# Design review: a helical minibinder for a PadR domain

The target is the transcription regulator PadR N-terminal domain-containing protein from Bacillota: MAKRVSKFFKLEMVLLKILQNKDRYGYEIVQLLTEASNGRINIAEGTMYPILYKLLESGQITGKKVLVGKRQTRIYYHIEPEGLEYLKKLEGEYNAFKEGVDHLIAEVNKGTY

The starting design is a 66-residue minibinder: DDEEAEELRELLKEMYETYRELKRMERRFRRKGGKKSKEIAEFLEIWLEEIKREYKAEKRRLKELQ

Computed backbone of the complex, before any changes:
Amino acid sequence: MAKRVSKFFKLEMVLLKILQNKDRYGYEIVQLLTEASNGRINIAEGTMYPILYKLLESGQITGKKVLVGKRQTRIYYHIEPEGLEYLKKLEGEYNAFKEGVDHLIAEVNKGTY
Amino acid sequence: DDEEAEELRELLKEMYETYRELKRMERRFRRKGGKKSKEIAEFLEIWLEEIKREYKAEKRRLKELQ
Repeated sequence: MAKRVSKFFKLEMVLLKILQNKDRYGYEIVQLLTEASNGRINIAEGTMYPILYKLLESGQITGKKVLVGKRQTRIYYHIEPEGLEYLKKLEGEYNAFKEGVDHLIAEVNKGTY
Repeated sequence: DDEEAEELRELLKEMYETYRELKRMERRFRRKGGKKSKEIAEFLEIWLEEIKREYKAEKRRLKELQ
């Protein structure tokens, strides 16, 4: 499977987050990750498929095949209750880490260390 | 620039490796049989076609940087 793209957050978190309020297809997810992150999260569509497979296998998301136009099939992903629960856990872990780093930076800047 | 080109080469390698792994997975799920395994194989088939299109686009972008 592909290596982790970032050490600062899990890709599962942002993939599940972008699905939190609306079903989306693969290209749309990639575009919105870039837009919503102000250009800081850029991934190729193909590199997310191993992660999507894990989320599908675990039942955290589901996929629906939809014919678009005359001959193209898209998969629209839908976050399930188990996925929302996992997202909450991932957000909590990320926020705790970020809070710790921000505190360290602030304490050093104030001269505590 | 040279840094962007290097990142794109790494991306293309990763996409190629991902394609091969997903292809092996597709074959495995088609052999297992059953409704759920067939559905997964159909998702994999769609993903494989999407990766191929994206790979070609990124490879063209790499040539433009060189």

The site spans a helical face of the target, carrying Glu45, Tyr49, Leu52, Tyr53 and Leu56, and adjoining strands, carrying Gly63, Lys65, Thr73, Ile75 and Tyr77. The binder's first helix meets Tyr49 with Leu22, and Tyr53 with Met25 and Phe29. Its second helix lays Glu42, Phe43 and Ile46 against the strands and seats Trp47 where the strands meet the helical face. All structures and binding outcomes here are computed, not measured.

## Round 1: E42D

The model output for E42D is impaired binding. Glu42, on the binder's second helix, forms a salt bridge with the target's Lys65. Aspartate keeps the charge but is one carbon shorter, so it may fall short of the lysine, although the variant cannot be placed reliably enough to tell. The starting design remains the best design so far.

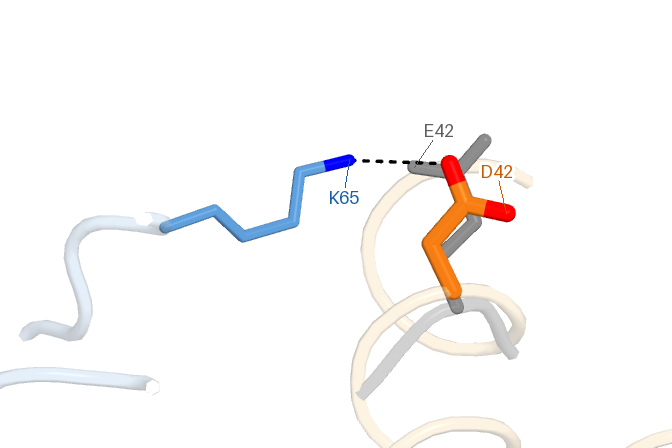
E42D beside the target's Lys65, with the old side chain in gray, the new one in orange and target residues in blue. Each close-up shows one of several predicted models, with close polar atoms joined by dashes; the text goes by what most predictions agree on, which may be fewer bonds.

## Round 2: F43Q

F43Q is predicted to bind far more loosely than the best design so far. The binder's Phe43 covers the target's Leu56, Gly63, Lys65 and Ile75, a largely nonpolar patch. The variant's binding mode is uncertain, but a flexible polar amide is plausibly a poor substitute for a broad ring here. Phe43 stays.

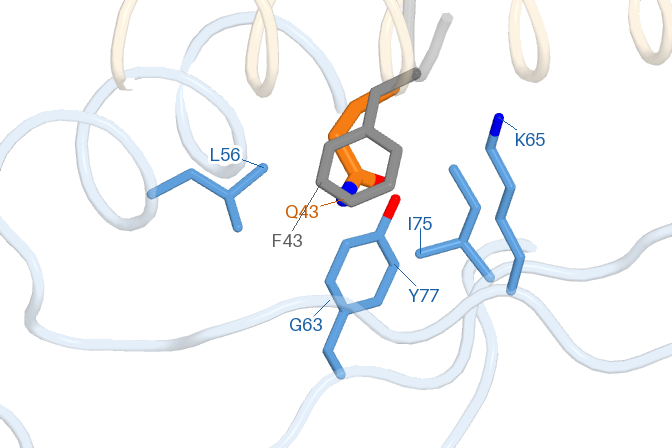
F43Q with the target's Leu56, Gly63, Lys65, Ile75 and Tyr77.

## Round 3: L22K

The bottom line on L22K is much poorer predicted binding. Leu22, on the binder's first helix, rests against the target's Tyr49. The variant finds no dependable placement. Lysine would bring a charge into a hydrophobic contact, and the cost of stripping water from it may explain the loss. The replacement is dropped.

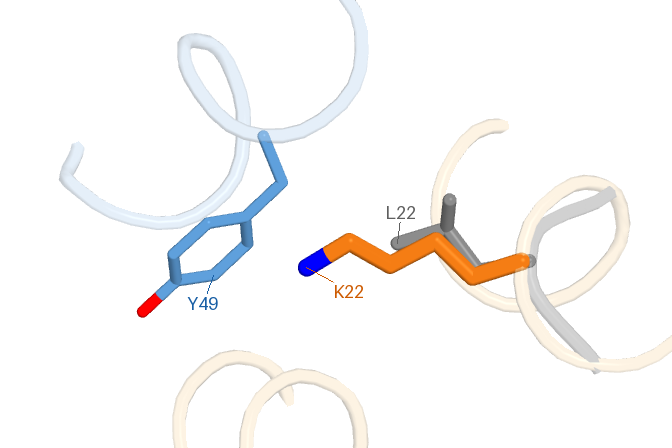
L22K, laid onto the earlier design's pose, near the target's Tyr49.

## Round 4: E42W

E42W is expected to be a looser binder than the best design so far, and is set aside. Tryptophan cannot form the salt bridge that the binder's Glu42 makes with the target's Lys65, and the modelled complex is too uncertain to show any substitute. Taken with aspartate, this suggests the position needs both negative charge and reach.

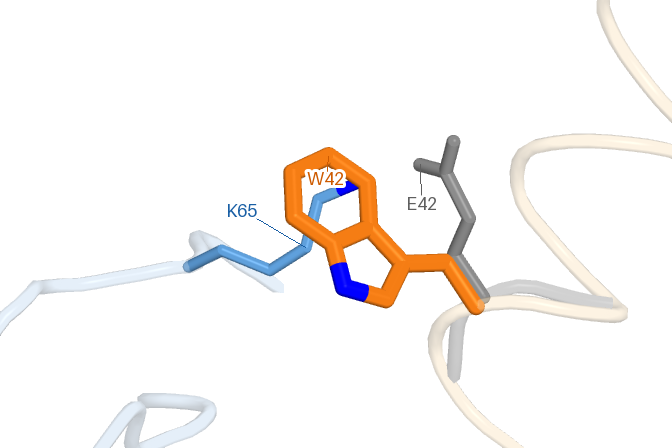
E42W beside the target's Lys65.

## Round 5: I46T

With I46T in place, the target is predicted to be engaged less well. The binder's Ile46 lies across Lys65, Thr73 and Ile75 on the target's strands. Threonine is also branched, but smaller and more polar, and probably covers this surface less fully; there is no trustworthy pose to confirm it. The starting design stands.

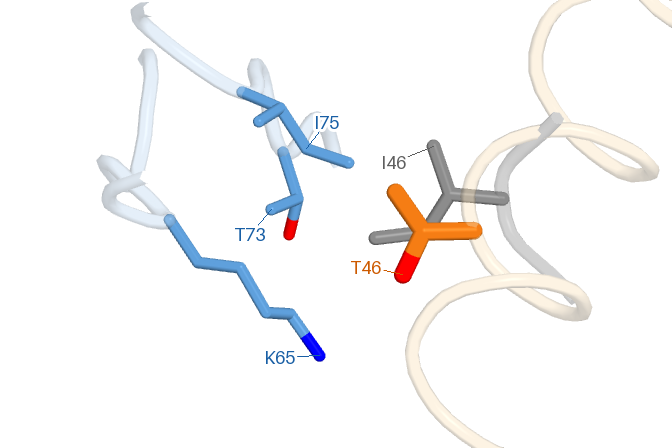
I46T with the target's Lys65, Thr73 and Ile75.

## Round 6: E58K

With E58K in place, the binder is predicted to outbind the best design so far. Neither glutamate nor lysine at this second-helix position touches the target steadily. Elsewhere, the binder's Glu14 gains a salt bridge with the target's Arg4. The charge reversal may act indirectly, through longer-range electrostatics or the seating of the helices, but the local contacts do not explain the gain. E58K is carried forward.

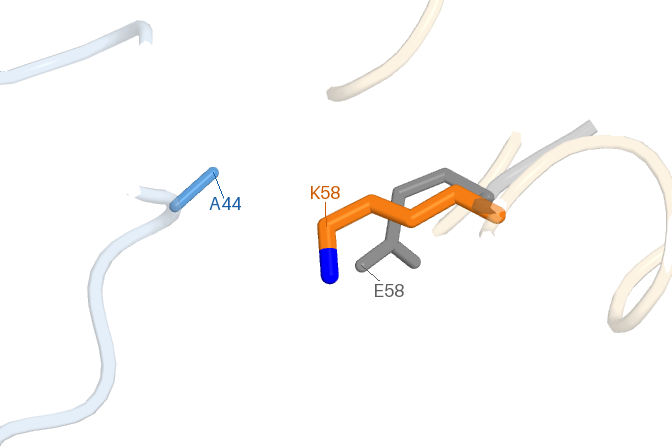
E58K near the target's Ala44.

## Round 7: K36R

The model output for K36R is essentially unaltered binding. Lys36, on the binder's second helix, has no lasting contact with the target, whereas arginine forms a salt bridge with the target's Glu57. The binder's Glu50 also ceases to crowd the target's Glu45. Both changes look favorable, yet bring no clear benefit, perhaps partly because water competes with peripheral ion pairs. Lys36 is retained.

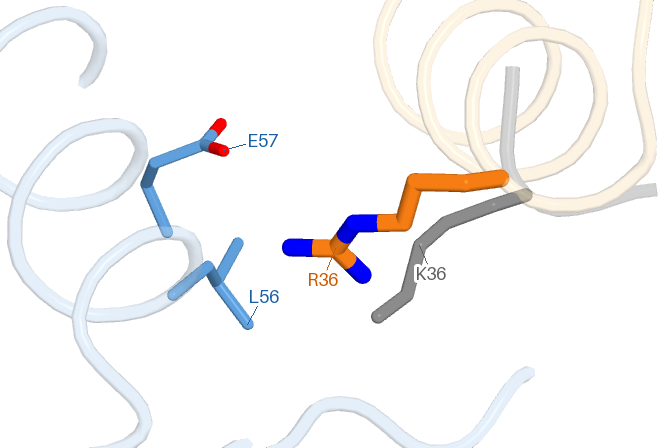
K36R with the target's Leu56 and Glu57.

## Round 8: E10K

E10K is predicted to be on par with the best design so far, and is not adopted. Position 10, on the binder's first helix, makes no steady target contact with either charge. The bridge from the binder's Glu14 to the target's Arg4 disappears without evident cost, which argues against crediting it for the gain from E58K.

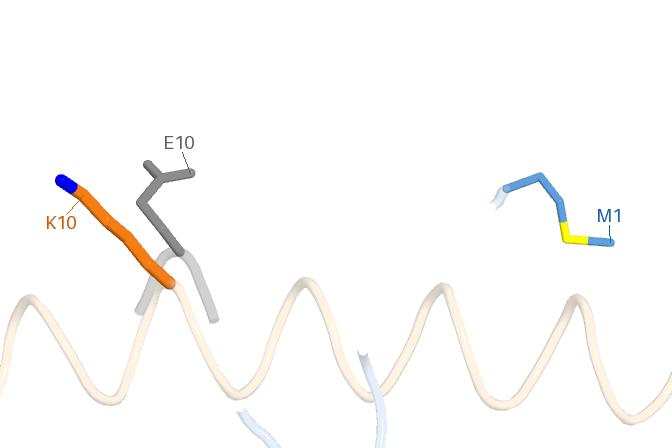
E10K near the target's Met1.

## Round 9: F43Y

The bottom line on F43Y is that predicted binding is about the same. Tyrosine keeps the binder's contacts with the target's Leu56, Gly63, Lys65 and Ile75, and adds a hydrogen bond to the backbone of Gly63. The Glu14 bridge to the target's Arg4 is again lost. The ring seems to do the work, with the new bond perhaps only repaying the hydroxyl's loss of water. Phe43 stays.

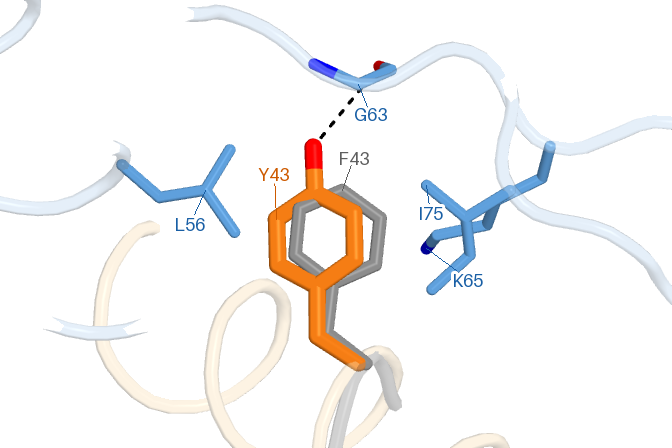
F43Y with the target's Leu56, Gly63, Lys65 and Ile75.

## Round 10: L22F

L22F is predicted to bind more tightly than the best design so far. Where the binder's leucine touches only the target's Tyr49, phenylalanine also reaches Pro50. Aromatic faces sit well against proline rings, so wider nonpolar coverage is a reasonable explanation. The binder's Glu54 also gains a hydrogen bond to the backbone of the target's Glu45. The best design so far is now L22F/E58K.

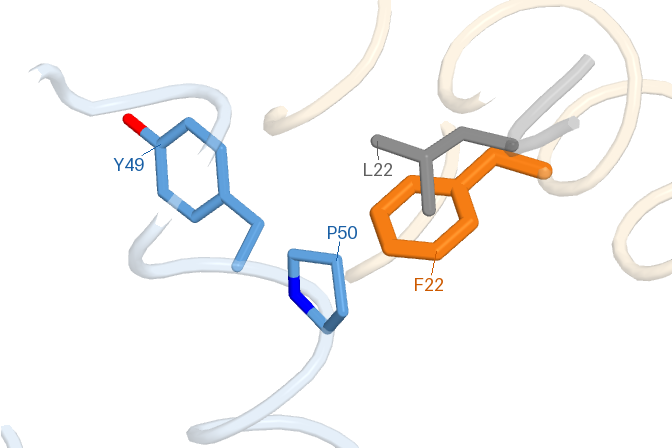
L22F with the target's Tyr49 and Pro50.

## Round 11: F29M

With F29M in place, modelled engagement of the target is worse. Phe29, on the binder's first helix, leans on the target's Tyr53, which methionine only grazes. The binder's Ile40 picks up contact with Tyr53, but its Leu11, Thr18 and Glu50 lose their packing against the target's Ala44, Pro50 and Tyr49, respectively. Losing the ring may unsettle the binder's seating well beyond this position. Phe29 is kept.

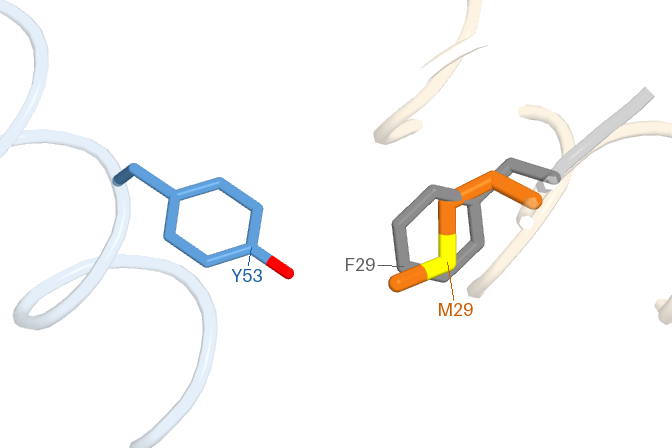
F29M beside the target's Tyr53.

## Round 12: T18A

With T18A in place, the binder is predicted to underperform the best design so far by a wide margin. Thr18, on the binder's first helix, touches the target's Pro50; alanine instead touches the target's Met1. The smaller side chain may leave a gap beside the proline, though one exchanged contact hardly accounts for so large a drop. The replacement is discarded.

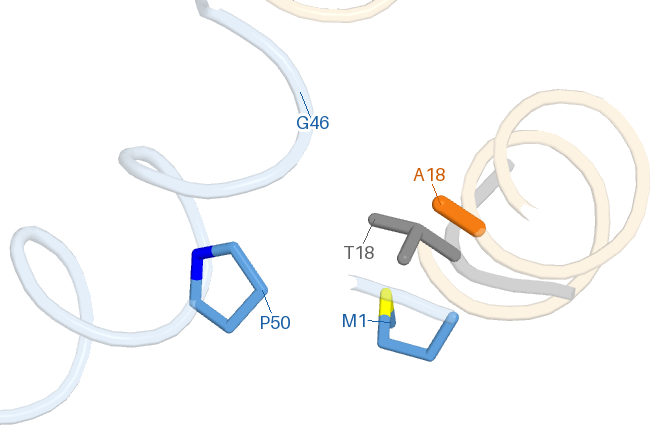
T18A with the target's Met1, Gly46 and Pro50.

## Round 13: I46T

The model output for I46T, this time on the L22F/E58K background, is impaired binding. Here the contacts can be read: the binder's threonine still touches the target's Ile75 but loses Lys65 and Thr73. This supports the inference that isoleucine's larger nonpolar side chain is needed to span the strands. Ile46 stays.

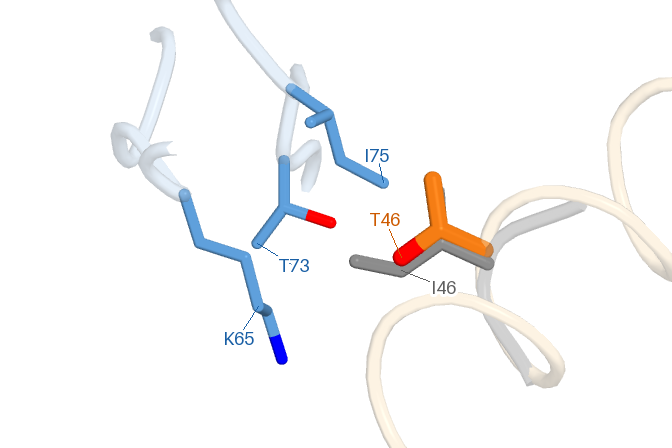
I46T against the target's Lys65, Thr73 and Ile75.

## Round 14: F29H

F29H is computed to be about level with the best design so far. Histidine trades phenylalanine's packing for a hydrogen bond to the target's Tyr53, and the binder's Ile40 and Leu44 come into contact with that tyrosine. The binder's Thr18 loses the target's Pro50 at no net cost, so that contact alone is unlikely to explain T18A. Unlike methionine, histidine keeps a flat ring, which may be why it is tolerated. It is not carried forward.

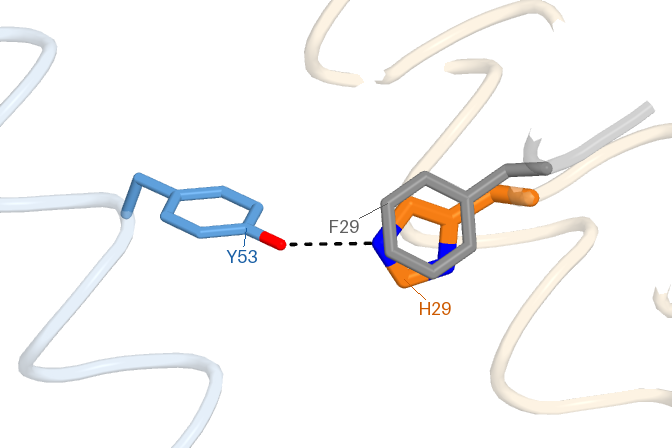
F29H beside the target's Tyr53.

## Round 15: E14M

The bottom line on E14M is no real change in predicted binding. On the binder's first helix, Glu14 pairs with the target's Arg4, whereas methionine lies against the target's Thr47. A nonpolar contact apparently serves as well as the salt bridge, in keeping with that bridge's earlier dispensability. Glu14 is retained.

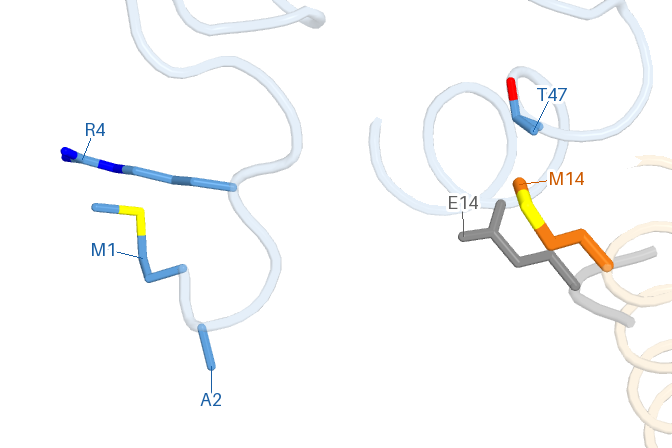
E14M with the target's Met1, Ala2, Arg4 and Thr47.

## Round 16: F22E

F22E is expected to be far looser than the best design so far, and is dropped. It puts a carboxylate in place of the binder ring that covers the target's Tyr49 and Pro50, and no reliable complex emerges. With lysine also faring badly here, the likely problem is charge of either sign against a nonpolar surface.

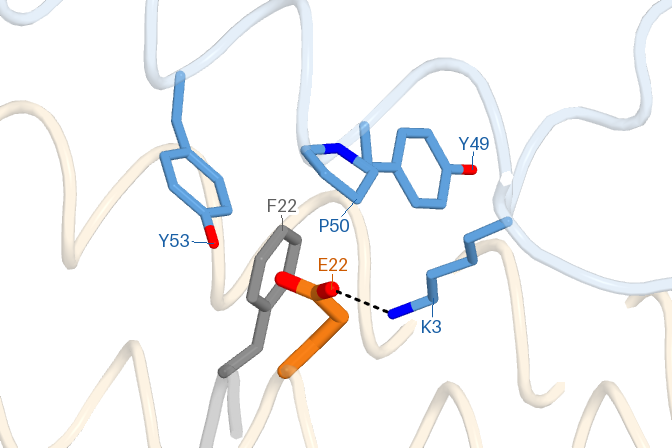
F22E with the target's Lys3, Tyr49, Pro50 and Tyr53.

## Round 17: E50N

With E50N in place, the target is predicted to be engaged better than by the best design so far. Glu50, on the binder's second helix, touches and hydrogen-bonds to the target's Tyr49, but sits close to the target's Glu45. Asparagine keeps both interactions with Tyr49 without the negative charge. The charge on the binder's Glu54 also no longer lies close to that of Glu45. Reduced repulsion is the likely benefit, and E50N joins L22F/E58K.

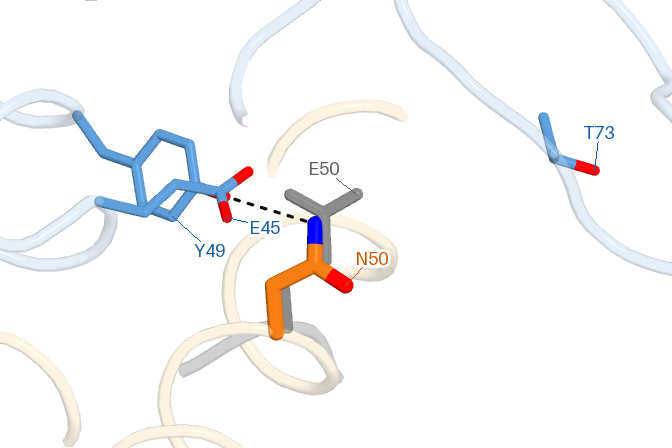
E50N with the target's Glu45, Tyr49 and Thr73.

## Round 18: F43I

With F43I in place, the binder is predicted to fall behind the best design so far. Isoleucine keeps the target's Leu56 and Ile75 but loses Gly63 and Lys65. The binder's Trp47 gains packing against the target's Tyr77, while its Glu54 loses the target's Ala44. Hydrophobicity alone seems insufficient: of the side chains tried at position 43, only the aromatic ones are seen to span the patch. Phe43 stays.

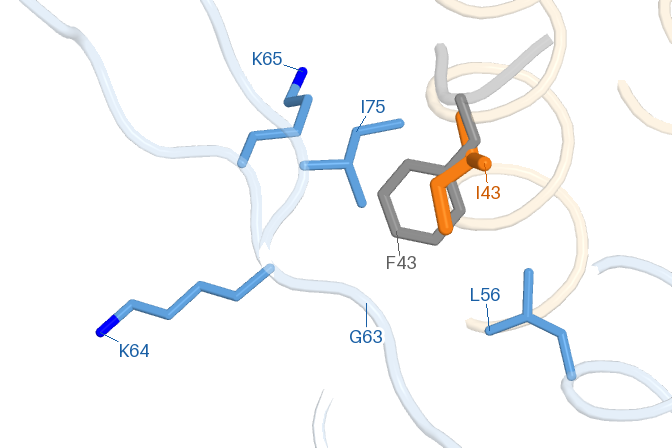
F43I with the target's Leu56, Gly63, Lys64, Lys65 and Ile75.

## The resulting design

The best design overall is L22F/E50N/E58K, predicted to bind far better than the start, with a confidently modelled interface: DDEEAEELRELLKEMYETYREFKRMERRFRRKGGKKSKEIAEFLEIWLENIKREYKAKKRRLKELQ

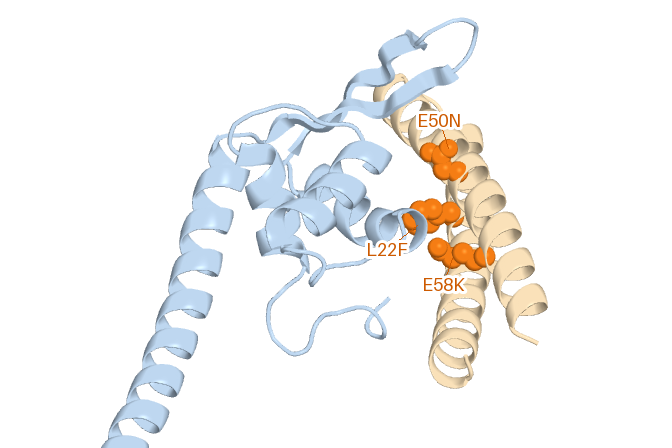
The whole final complex, with the target in pale blue, the binder in pale orange and side chains that differ from the start as orange spheres.

## What this target wants from a binder

The predictions favor a nonpolar, aromatic-rich core. The binder's Trp47 is its hub, touching the target's Tyr49, Leu52, Tyr53, Leu56 and Ile75 and hydrogen-bonding to Tyr77. The binder's Met25 and Ile51 flank it on the target's Tyr53 and Tyr49. These three are never replaced, so their importance is inferred from contacts alone.

Among the binder positions tested, the predictions favor phenylalanine at 22 over the target's Tyr49 and Pro50, phenylalanine or tyrosine at 43, isoleucine at 46 across the strands, and threonine over alanine at 18. Position 29 does better with a ring than with methionine, although Phe29 is not among the final modelled contacts.

The favored polar groups are glutamate at binder position 42, reaching the target's Lys65, and a neutral hydrogen-bonding side chain at 50, near the target's Glu45. Lysine is preferred to glutamate at binder position 58, for reasons that remain unclear.

The predictions disfavor charge at binder position 22, smaller or non-aromatic side chains at 43, trimming 18 or 46, and a carboxylate at 50. Peripheral salt bridges to the target's Arg4 or Glu57 make little predicted difference.